Fitting a nanobody to a mixed surface on antibiotic biosynthesis monooxygenase

The chemical problem at this site on antibiotic biosynthesis monooxygenase is that greasy side chains from helices and strands lie among polar and charged groups. A binder has to cover the first kind without stranding the second. The structures and binding outcomes here are all predictions, with no affinity experiment behind them.

The target sequence is MVIIYAEIDVDPAGQHETLANSVAFANESLGERGCIGYLFTLDSQKPGLMYVLERWENDEDLEAHMHTARSADFAKWMTGVARKVRVNRYTVSDDKSDSFRQASTELMGDSVET

The starting nanobody is QVQLVESGGGLVQPGGSLRLSCAASGFTISDYVIGWYRQAPGKQRELVARFVDGFPPKYADSVKGRFTISGDNAKNTVYLQMNSLKPEDTAVYYCNARSFLGFLYGGGDDYWGQGTQVTVSS

Predicted starting complex, target first:
Amino acid sequence: MVIIYAEIDVDPAGQHETLANSVAFANESLGERGCIGYLFTLDSQKPGLMYVLERWENDEDLEAHMHTARSADFAKWMTGVARKVRVNRYTVSDDKSDSFRQASTELMGDSVET
Amino acid sequence: QVQLVESGGGLVQPGGSLRLSCAASGFTISDYVIGWYRQAPGKQRELVARFVDGFPPKYADSVKGRFTISGDNAKNTVYLQMNSLKPEDTAVYYCNARSFLGFLYGGGDDYWGQGTQVTVSS
Repeated sequence: MVIIYAEIDVDPAGQHETLANSVAFANESLGERGCIGYLFTLDSQKPGLMYVLERWENDEDLEAHMHTARSADFAKWMTGVARKVRVNRYTVSDDKSDSFRQASTELMGDSVET
Repeated sequence: QVQLVESGGGLVQPGGSLRLSCAASGFTISDYVIGWYRQAPGKQRELVARFVDGFPPKYADSVKGRFTISGDNAKNTVYLQMNSLKPEDTAVYYCNARSFLGFLYGGGDDYWGQGTQVTVSS
């Protein structure tokens, strides 16, 4: 699994329009092969700060996404509106989500009457 | 082959003006993030101005109101107009090109020119 984490600084005056356009791009991307998740959000306290979290099955599917014409157009637009961008790309060898969920179930009990 | 060639550097008095040019070949400037950077002796290279075709330019605080970045798509060239020059503007000025993908996601190819010297002194 590949995770993209980004922090994007934009003009606060336009931050809600920037978010809306970015969410539209993310929602269309969720239908692509290997896209597990795609999230844009605004920081609740720091005006103009946006966060991005992408989750992809593998590097190949992420690379295919990045090279679509739609992604090229979005990348140009985002680069034009962003004042700063910080991006981290992580390769995850293991997903512990089932282990976390299982541990929580064991602490609370799995049975709720039925 | 991607190439960037800077020109227009020189010696100028405080309060003077210079116009730097960054001629691009092997790509179209409208498809890249174009930046002017500068490096003074003993200092780190710093962003001066950024150009994305069709969008308002971005500037370092130290040059706002004095420097103007612009593009000429017909000549495939990005310019840096430097007005009201100060001794602290003395540096080697570099042109940089980066794909939009490389700018957003990191990695990708980073292309640099050879630099042009700007010296502001009496």

Numbering runs sequentially along each chain, not by an antibody scheme. Each candidate is compared with the parent, the best design so far, and all substitutions are in the binder. At the start, binder CDR2 lies near target Thr79 through Arg83, while CDR3 reaches from the helix bearing target Ala75 to the strands bearing Tyr38, Glu54 and Val85.

With phenylalanine 55 to isoleucine, lysine 58 to arginine and phenylalanine 100 to leucine in place, predicted binding rises. In CDR2, Ile55 trades target Trp77, Gly80 and Val81 for Lys76. Arg58 keeps the hydrogen bond to the target's Gly80 backbone and adds packing on Gly80 and Ala82, despite the like charge of Arg83. In CDR3, Leu100 holds target Ala75 and Lys76 but leaves Thr79. Binder Arg50 and Asp53 also gain hydrogen bonds, while Ser30 loses its own. No single substitution can take the credit, and all three pass into the new parent.

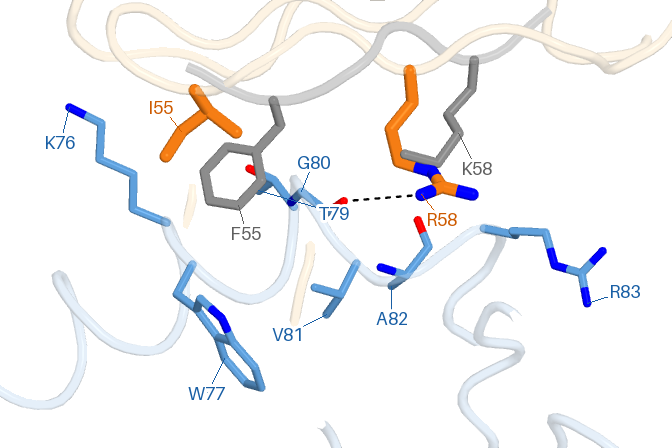
Lysine 58 to arginine and phenylalanine 55 to isoleucine near target Lys76, Gly80 and Arg83, with old side chains gray, new ones orange and target residues blue. Each close-up shows one of several predicted models, with close polar atoms joined by dashes; the description keeps to bonds found in a majority of the models.

Phenylalanine 103 to glutamine is classed as strongly affinity-reducing in the prediction. This CDR3 ring rests on target Met78, Thr79, Ala82 and Val85, whereas glutamine only grazes Thr79, Val85 and Val87. Binder Arg50 also loses its hydrogen bonds to the target's Ala82 and Arg83 backbone. A flexible amide is probably poor cover for this largely nonpolar patch, and Phe103 stays.

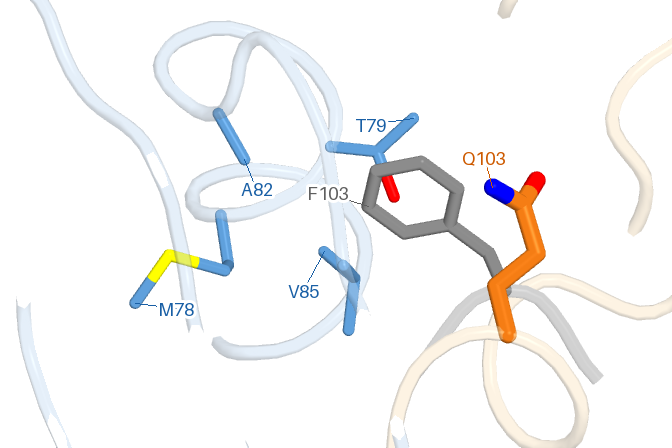
Phenylalanine 103 to glutamine beside target Met78, Thr79, Ala82 and Val85.

For leucine 100 to phenylalanine, leucine 101 to alanine and tyrosine 105 to arginine together, the predicted effect is very unfavorable. Phe100 keeps the same partners, but Ala101 gives up target His67 and hardly reaches Met66. Arg105, also in CDR3, forms a salt bridge with target Glu54 and hydrogen bonds to Tyr38 and His65, while losing Ile4. Those attractive polar contacts do not rescue the combination, which is dropped.

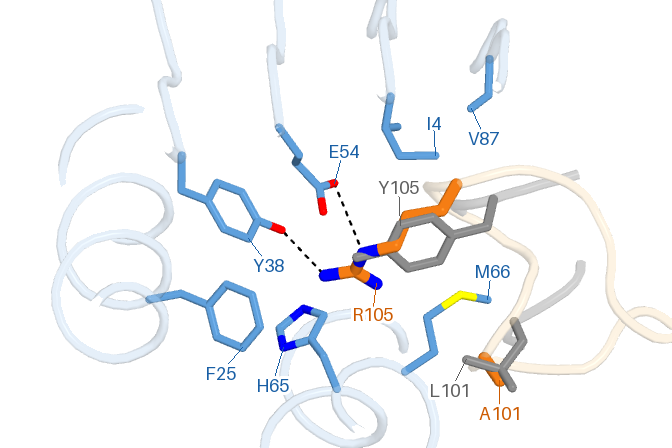
Tyrosine 105 to arginine and leucine 101 to alanine near target Tyr38, Glu54, His65 and Met66.

With proline 57 to methionine, modelled binding goes up. The CDR2 proline has no lasting contact, while methionine reaches target Lys76 and Gly80. Binder Asp53 exchanges its backbone hydrogen bond to target Lys76 for a salt bridge, and binder Val33 and Arg50 settle against target Thr79, though Ile55 loses its packing. The long nonpolar side chain plausibly covers unused surface, and removing proline may let the loop adjust. Met57 joins the parent.

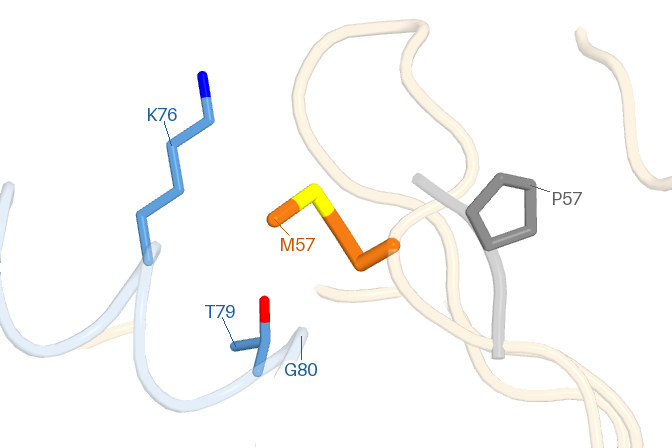
Proline 57 to methionine beside target Lys76, Thr79 and Gly80.

Arginine 50 to glutamine comes out as strongly affinity-reducing in the model. In the parent, this CDR2 arginine lies against target Thr79 and hydrogen bonds to the backbone of Thr79 and Ala82. The glutamine variant cannot be placed with confidence, so its contacts are unknown. Arginine's reach and hydrogen bond donors likely suit the backbone carbonyls at this helix end, and it is kept.

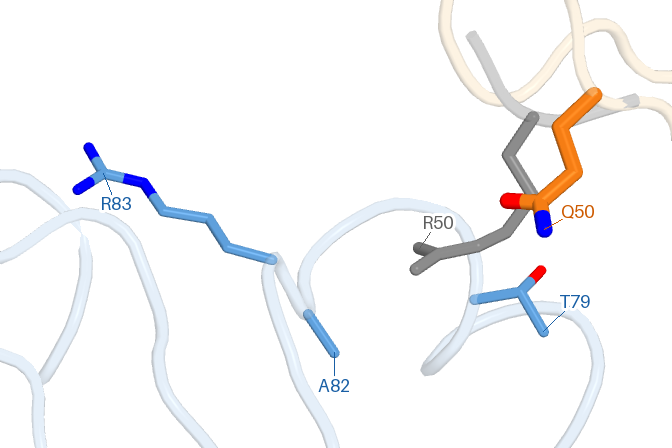
Arginine 50 to glutamine near target Thr79, Ala82 and Arg83.

The predicted effect of leucine 101 to phenylalanine is essentially null. The ring keeps target Met66 but loses His67, while binder Phe103 picks up target Ala82. Extra bulk seems to buy nothing here, so the parent stands.

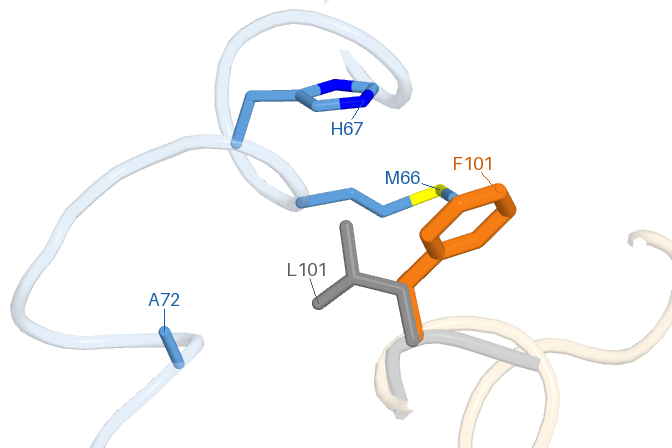
Leucine 101 to phenylalanine near target Met66, His67 and Ala72.

With phenylalanine 103 to leucine, predicted binding falls sharply. Leucine retains target Thr79 but loses Met78 and Val85, although binder Leu104 now touches the latter. Taken with the glutamine result, this suggests that hydrophobicity alone is insufficient and that the ring's breadth is needed to span helix and strand. Phe103 remains.

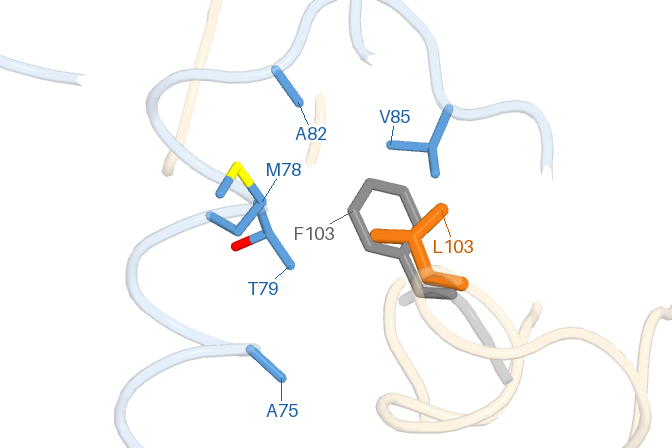
Phenylalanine 103 to leucine beside target Met78, Thr79 and Val85.

Combining leucine 100 to phenylalanine, leucine 101 to aspartate and tyrosine 105 to arginine gives a candidate predicted to be strongly affinity-reducing. Phe100 loses target Ala72, and Asp101 leaves His67 and sits near the like charge of Glu63. Arg105 again pairs with target Glu54. Both combinations containing Phe100 and Arg105 fare badly, which casts suspicion on that pair without isolating either. None of these is retained.

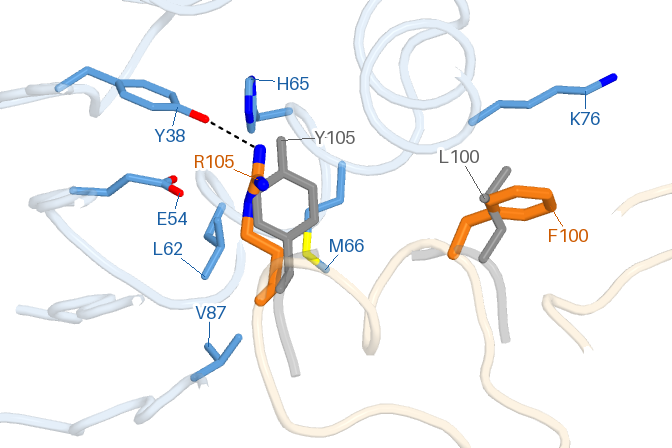
Tyrosine 105 to arginine and leucine 100 to phenylalanine, with target Tyr38, Glu54, His65 and Lys76.

For leucine 101 to glutamate, the computed effect on binding is about nil. Glutamate still lies against target Met66 and turns the His67 packing into a hydrogen bond, which may offset repulsion from target Glu63. An acid can apparently be tolerated here, but the parent is unchanged.

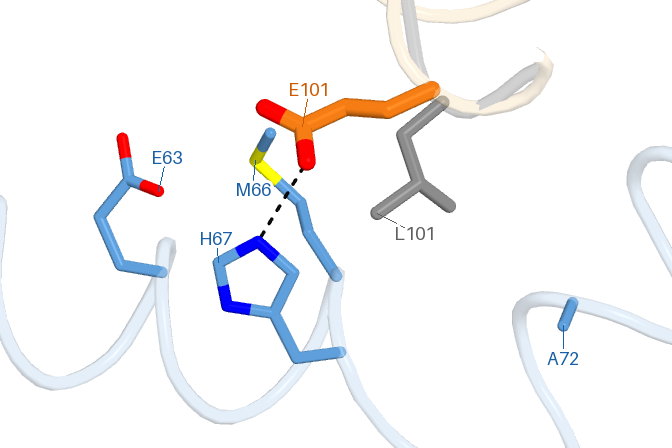
Leucine 101 to glutamate near target Glu63, Met66 and His67.

With leucine 104 to phenylalanine, predicted binding stays level. This CDR3 leucine touches target Phe74 and Ala75. The ring leaves Ala75 and extends to the target's Ile8, Phe40, Val52 and Met78, while binder Leu100 loses target Ala72. The contacts do not explain why filling more of this hydrophobic pocket brings no gain. Leu104 stays.

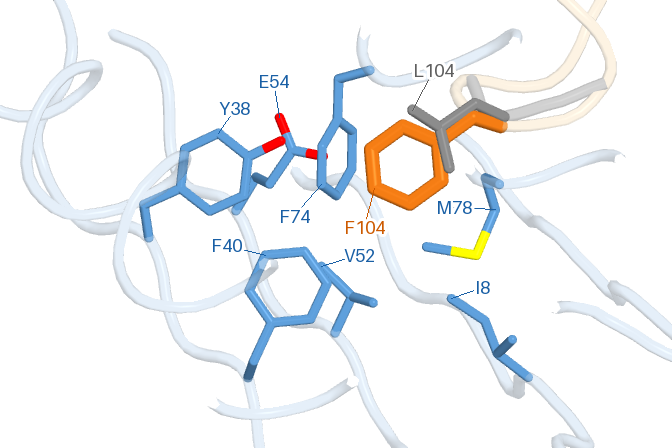
Leucine 104 to phenylalanine among target Ile8, Phe40, Phe74 and Met78.

Isoleucine 55 to proline is classed by the prediction as strongly affinity-reducing. Either residue only brushes target Lys76, but the neighbors change: binder Asp53 loses its salt bridge to that lysine, Met57 loses its packing there, and binder Val52 leaves target Thr79. A proline directly before binder Pro56 probably reshapes CDR2, so even a residue with little contact can matter. The parent keeps isoleucine.

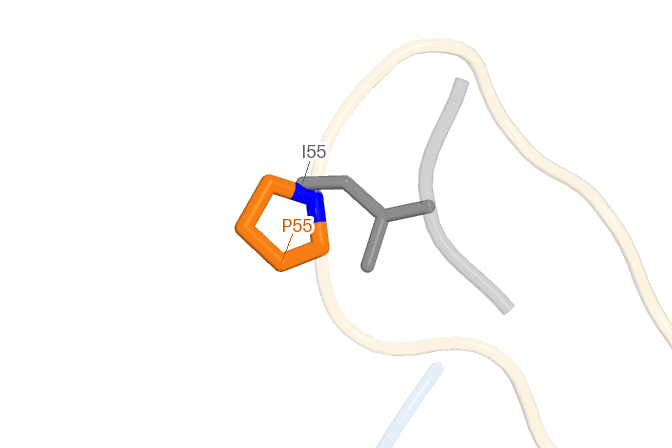
Isoleucine 55 to proline, with the old binder laid onto the new pose and no target residue close enough to draw.

The modelled effect of arginine 58 to tryptophan, leucine 100 to isoleucine and glycine 106 to isoleucine is very unfavorable. Trp58 keeps target Arg83 but gives up a salt bridge with Asp11 and the Gly80 backbone hydrogen bond. Ile100 retains only target Ala75, losing Ala72 and Lys76. Ile106, in CDR3, gains packing on target Val87 and Asn88 where glycine made little contact. The blame cannot be divided, and the set is discarded.

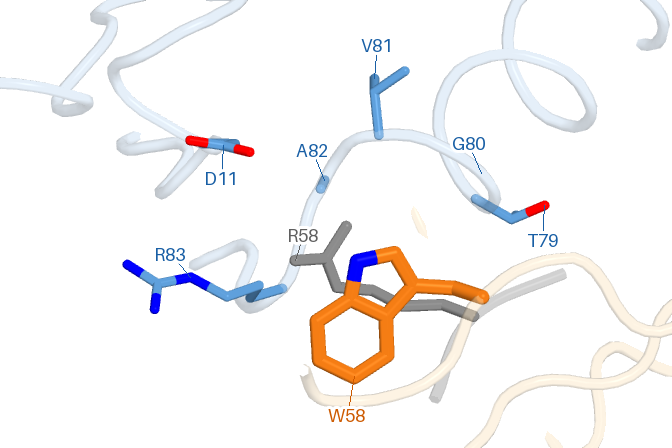
Arginine 58 to tryptophan near target Asp11, Gly80 and Arg83.

With arginine 58 to leucine alone, expected binding holds about steady. Leucine rests on target Gly80 and Arg83, losing the Asp11 salt bridge and the backbone hydrogen bond but also the repulsion from Arg83. Binder framework residue Asp61 now pairs with target Arg83. These changes may cancel, so the loss of arginine need not explain the previous result. Arg58 stays in the parent.

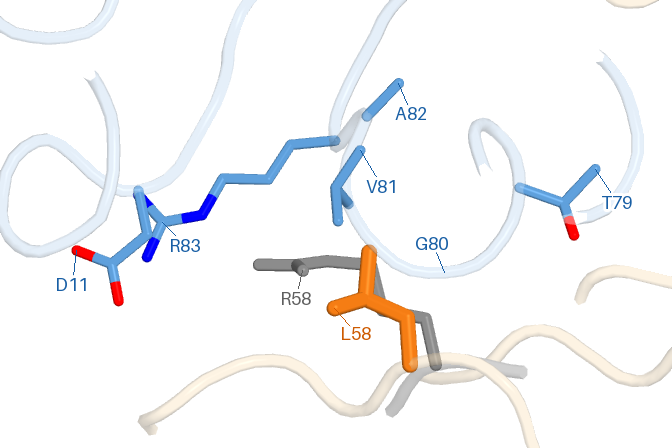
Arginine 58 to leucine near target Asp11, Gly80 and Arg83.

Leucine 101 to proline is predicted to be affinity-enhancing. Proline keeps target Met66 and loses His67, and binder Arg58 gains a hydrogen bond to the target's Val81 backbone. Phenylalanine and glutamate also keep Met66 without any gain, so the benefit may come from proline holding CDR3 in a suitable shape. Pro101 is carried forward.

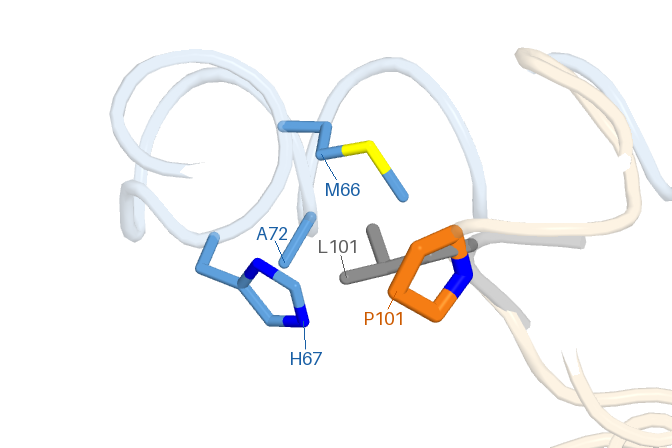
Leucine 101 to proline near target Met66, His67 and Ala72.

For glycine 106 to phenylalanine, the predicted effect is strongly unfavorable. In this parent, the glycine backbone hydrogen bonds to target Arg89. Phenylalanine replaces that bond with packing, and neighboring binder Tyr105 loses its packing on target Glu54. The loop may need glycine's small size or backbone freedom here, which would also fit the earlier combination containing Ile106. Glycine stays.

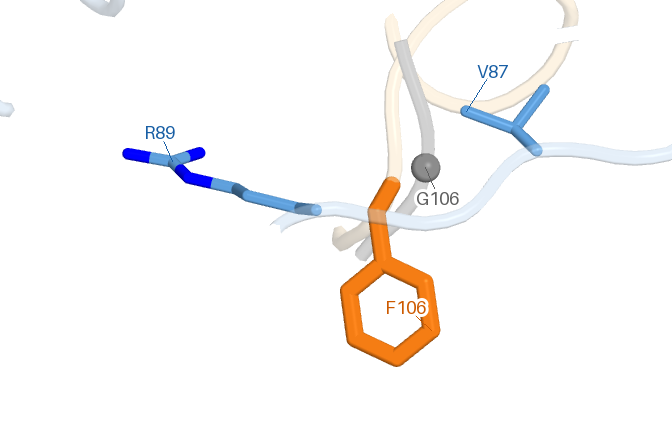
Glycine 106 to phenylalanine beside target Val87 and Arg89.

With methionine 57 to threonine, arginine 58 to tyrosine and proline 101 to tryptophan in place, computed binding drops steeply. Thr57 hydrogen bonds to target Thr79 but abandons Lys76 and Gly80. Tyr58 keeps only target Arg83, losing the salt bridge and backbone hydrogen bonds, while Trp101 touches target Met66 and His67. Two individually helpful residues are removed at once, which plausibly contributes. The parent stands.

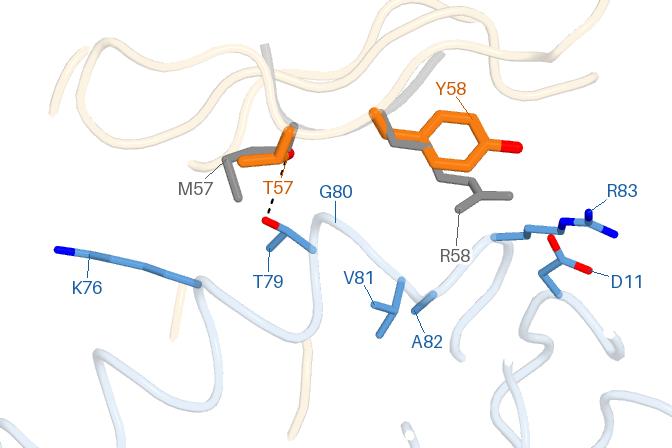
Arginine 58 to tyrosine and methionine 57 to threonine near target Asp11, Lys76, Thr79 and Arg83.

Arginine 58 to lysine, leucine 104 to valine and tyrosine 105 to aspartate are together classed as affinity-reducing in the model. Lys58 keeps the salt bridge to target Asp11 but loses the backbone hydrogen bonds, and Val104 loses target Ala75. Asp105 gives up tyrosine's hydrogen bonds to target Tyr38 and His65 and places a negative charge near Glu54. That repulsion is a reasonable suspect, though it is not isolated, and the candidate is set aside.

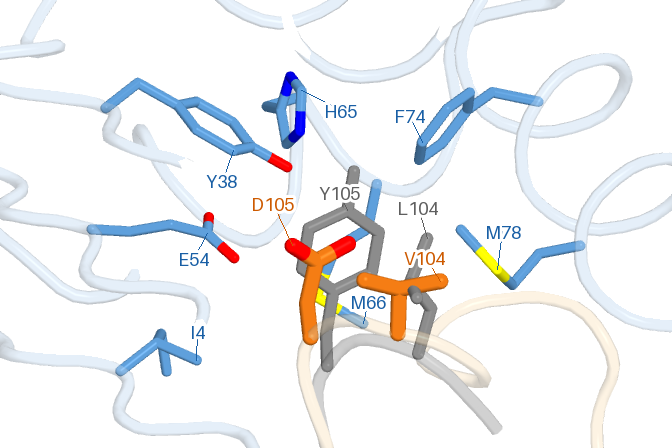
Tyrosine 105 to aspartate and leucine 104 to valine near target Tyr38, Glu54, His65 and Phe74.

The predicted effect of methionine 57 to glutamine, leucine 104 to methionine and tyrosine 105 to aspartate is very unfavorable. Gln57, like threonine, turns from target Lys76 and Gly80 to Thr79. Met104 leaves target Ala75 and reaches Ile8 and Phe40, while Asp105 again faces Glu54 without tyrosine's hydrogen bonds. Losses in both loops may add up, and the parent is retained.

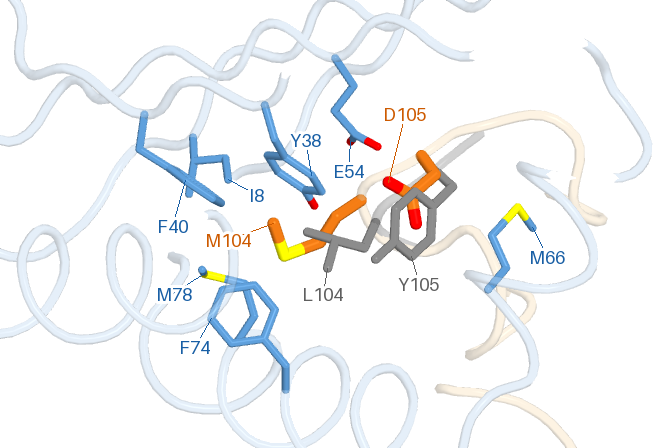
Tyrosine 105 to aspartate and leucine 104 to methionine near target Ile8, Phe40, Glu54 and Met78.

The best design overall is therefore the parent carrying Ile55, Met57, Arg58, Leu100 and Pro101. It is predicted to bind far better than the start, with a confidently modelled interface.

Its sequence is QVQLVESGGGLVQPGGSLRLSCAASGFTISDYVIGWYRQAPGKQRELVARFVDGIPMRYADSVKGRFTISGDNAKNTVYLQMNSLKPEDTAVYYCNARSLPGFLYGGGDDYWGQGTQVTVSS

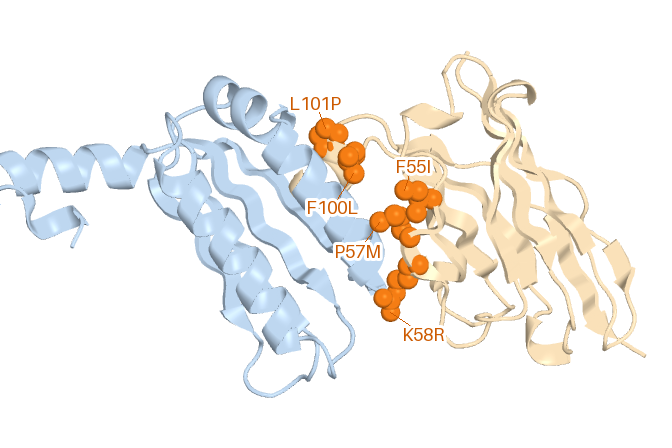
The final complex, with the target pale blue, the binder pale orange and side chains that differ from the start as orange spheres.

For CDR2, the predictions favor Arg50 donating hydrogen bonds to the target's Thr79 and Ala82 backbone, a long nonpolar Met57 over target Lys76 and Gly80, and a loop shape that lets Asp53 pair with that lysine. Binder position 58 accepts arginine or leucine. For CDR3, they favor Leu100 along the target helix, proline at 101 beside target Met66, the Phe103 ring across target Met78, Thr79 and Val85, leucine or phenylalanine at 104 against target Phe74, and glycine at 106. Tyr105, hydrogen bonded to target Tyr38 and His65, also looks worth keeping, although its charged replacements are only tested in combinations. The predictions argue against proline at binder position 55, glutamine at 50, a smaller or polar side chain at 103, and bulk at 106.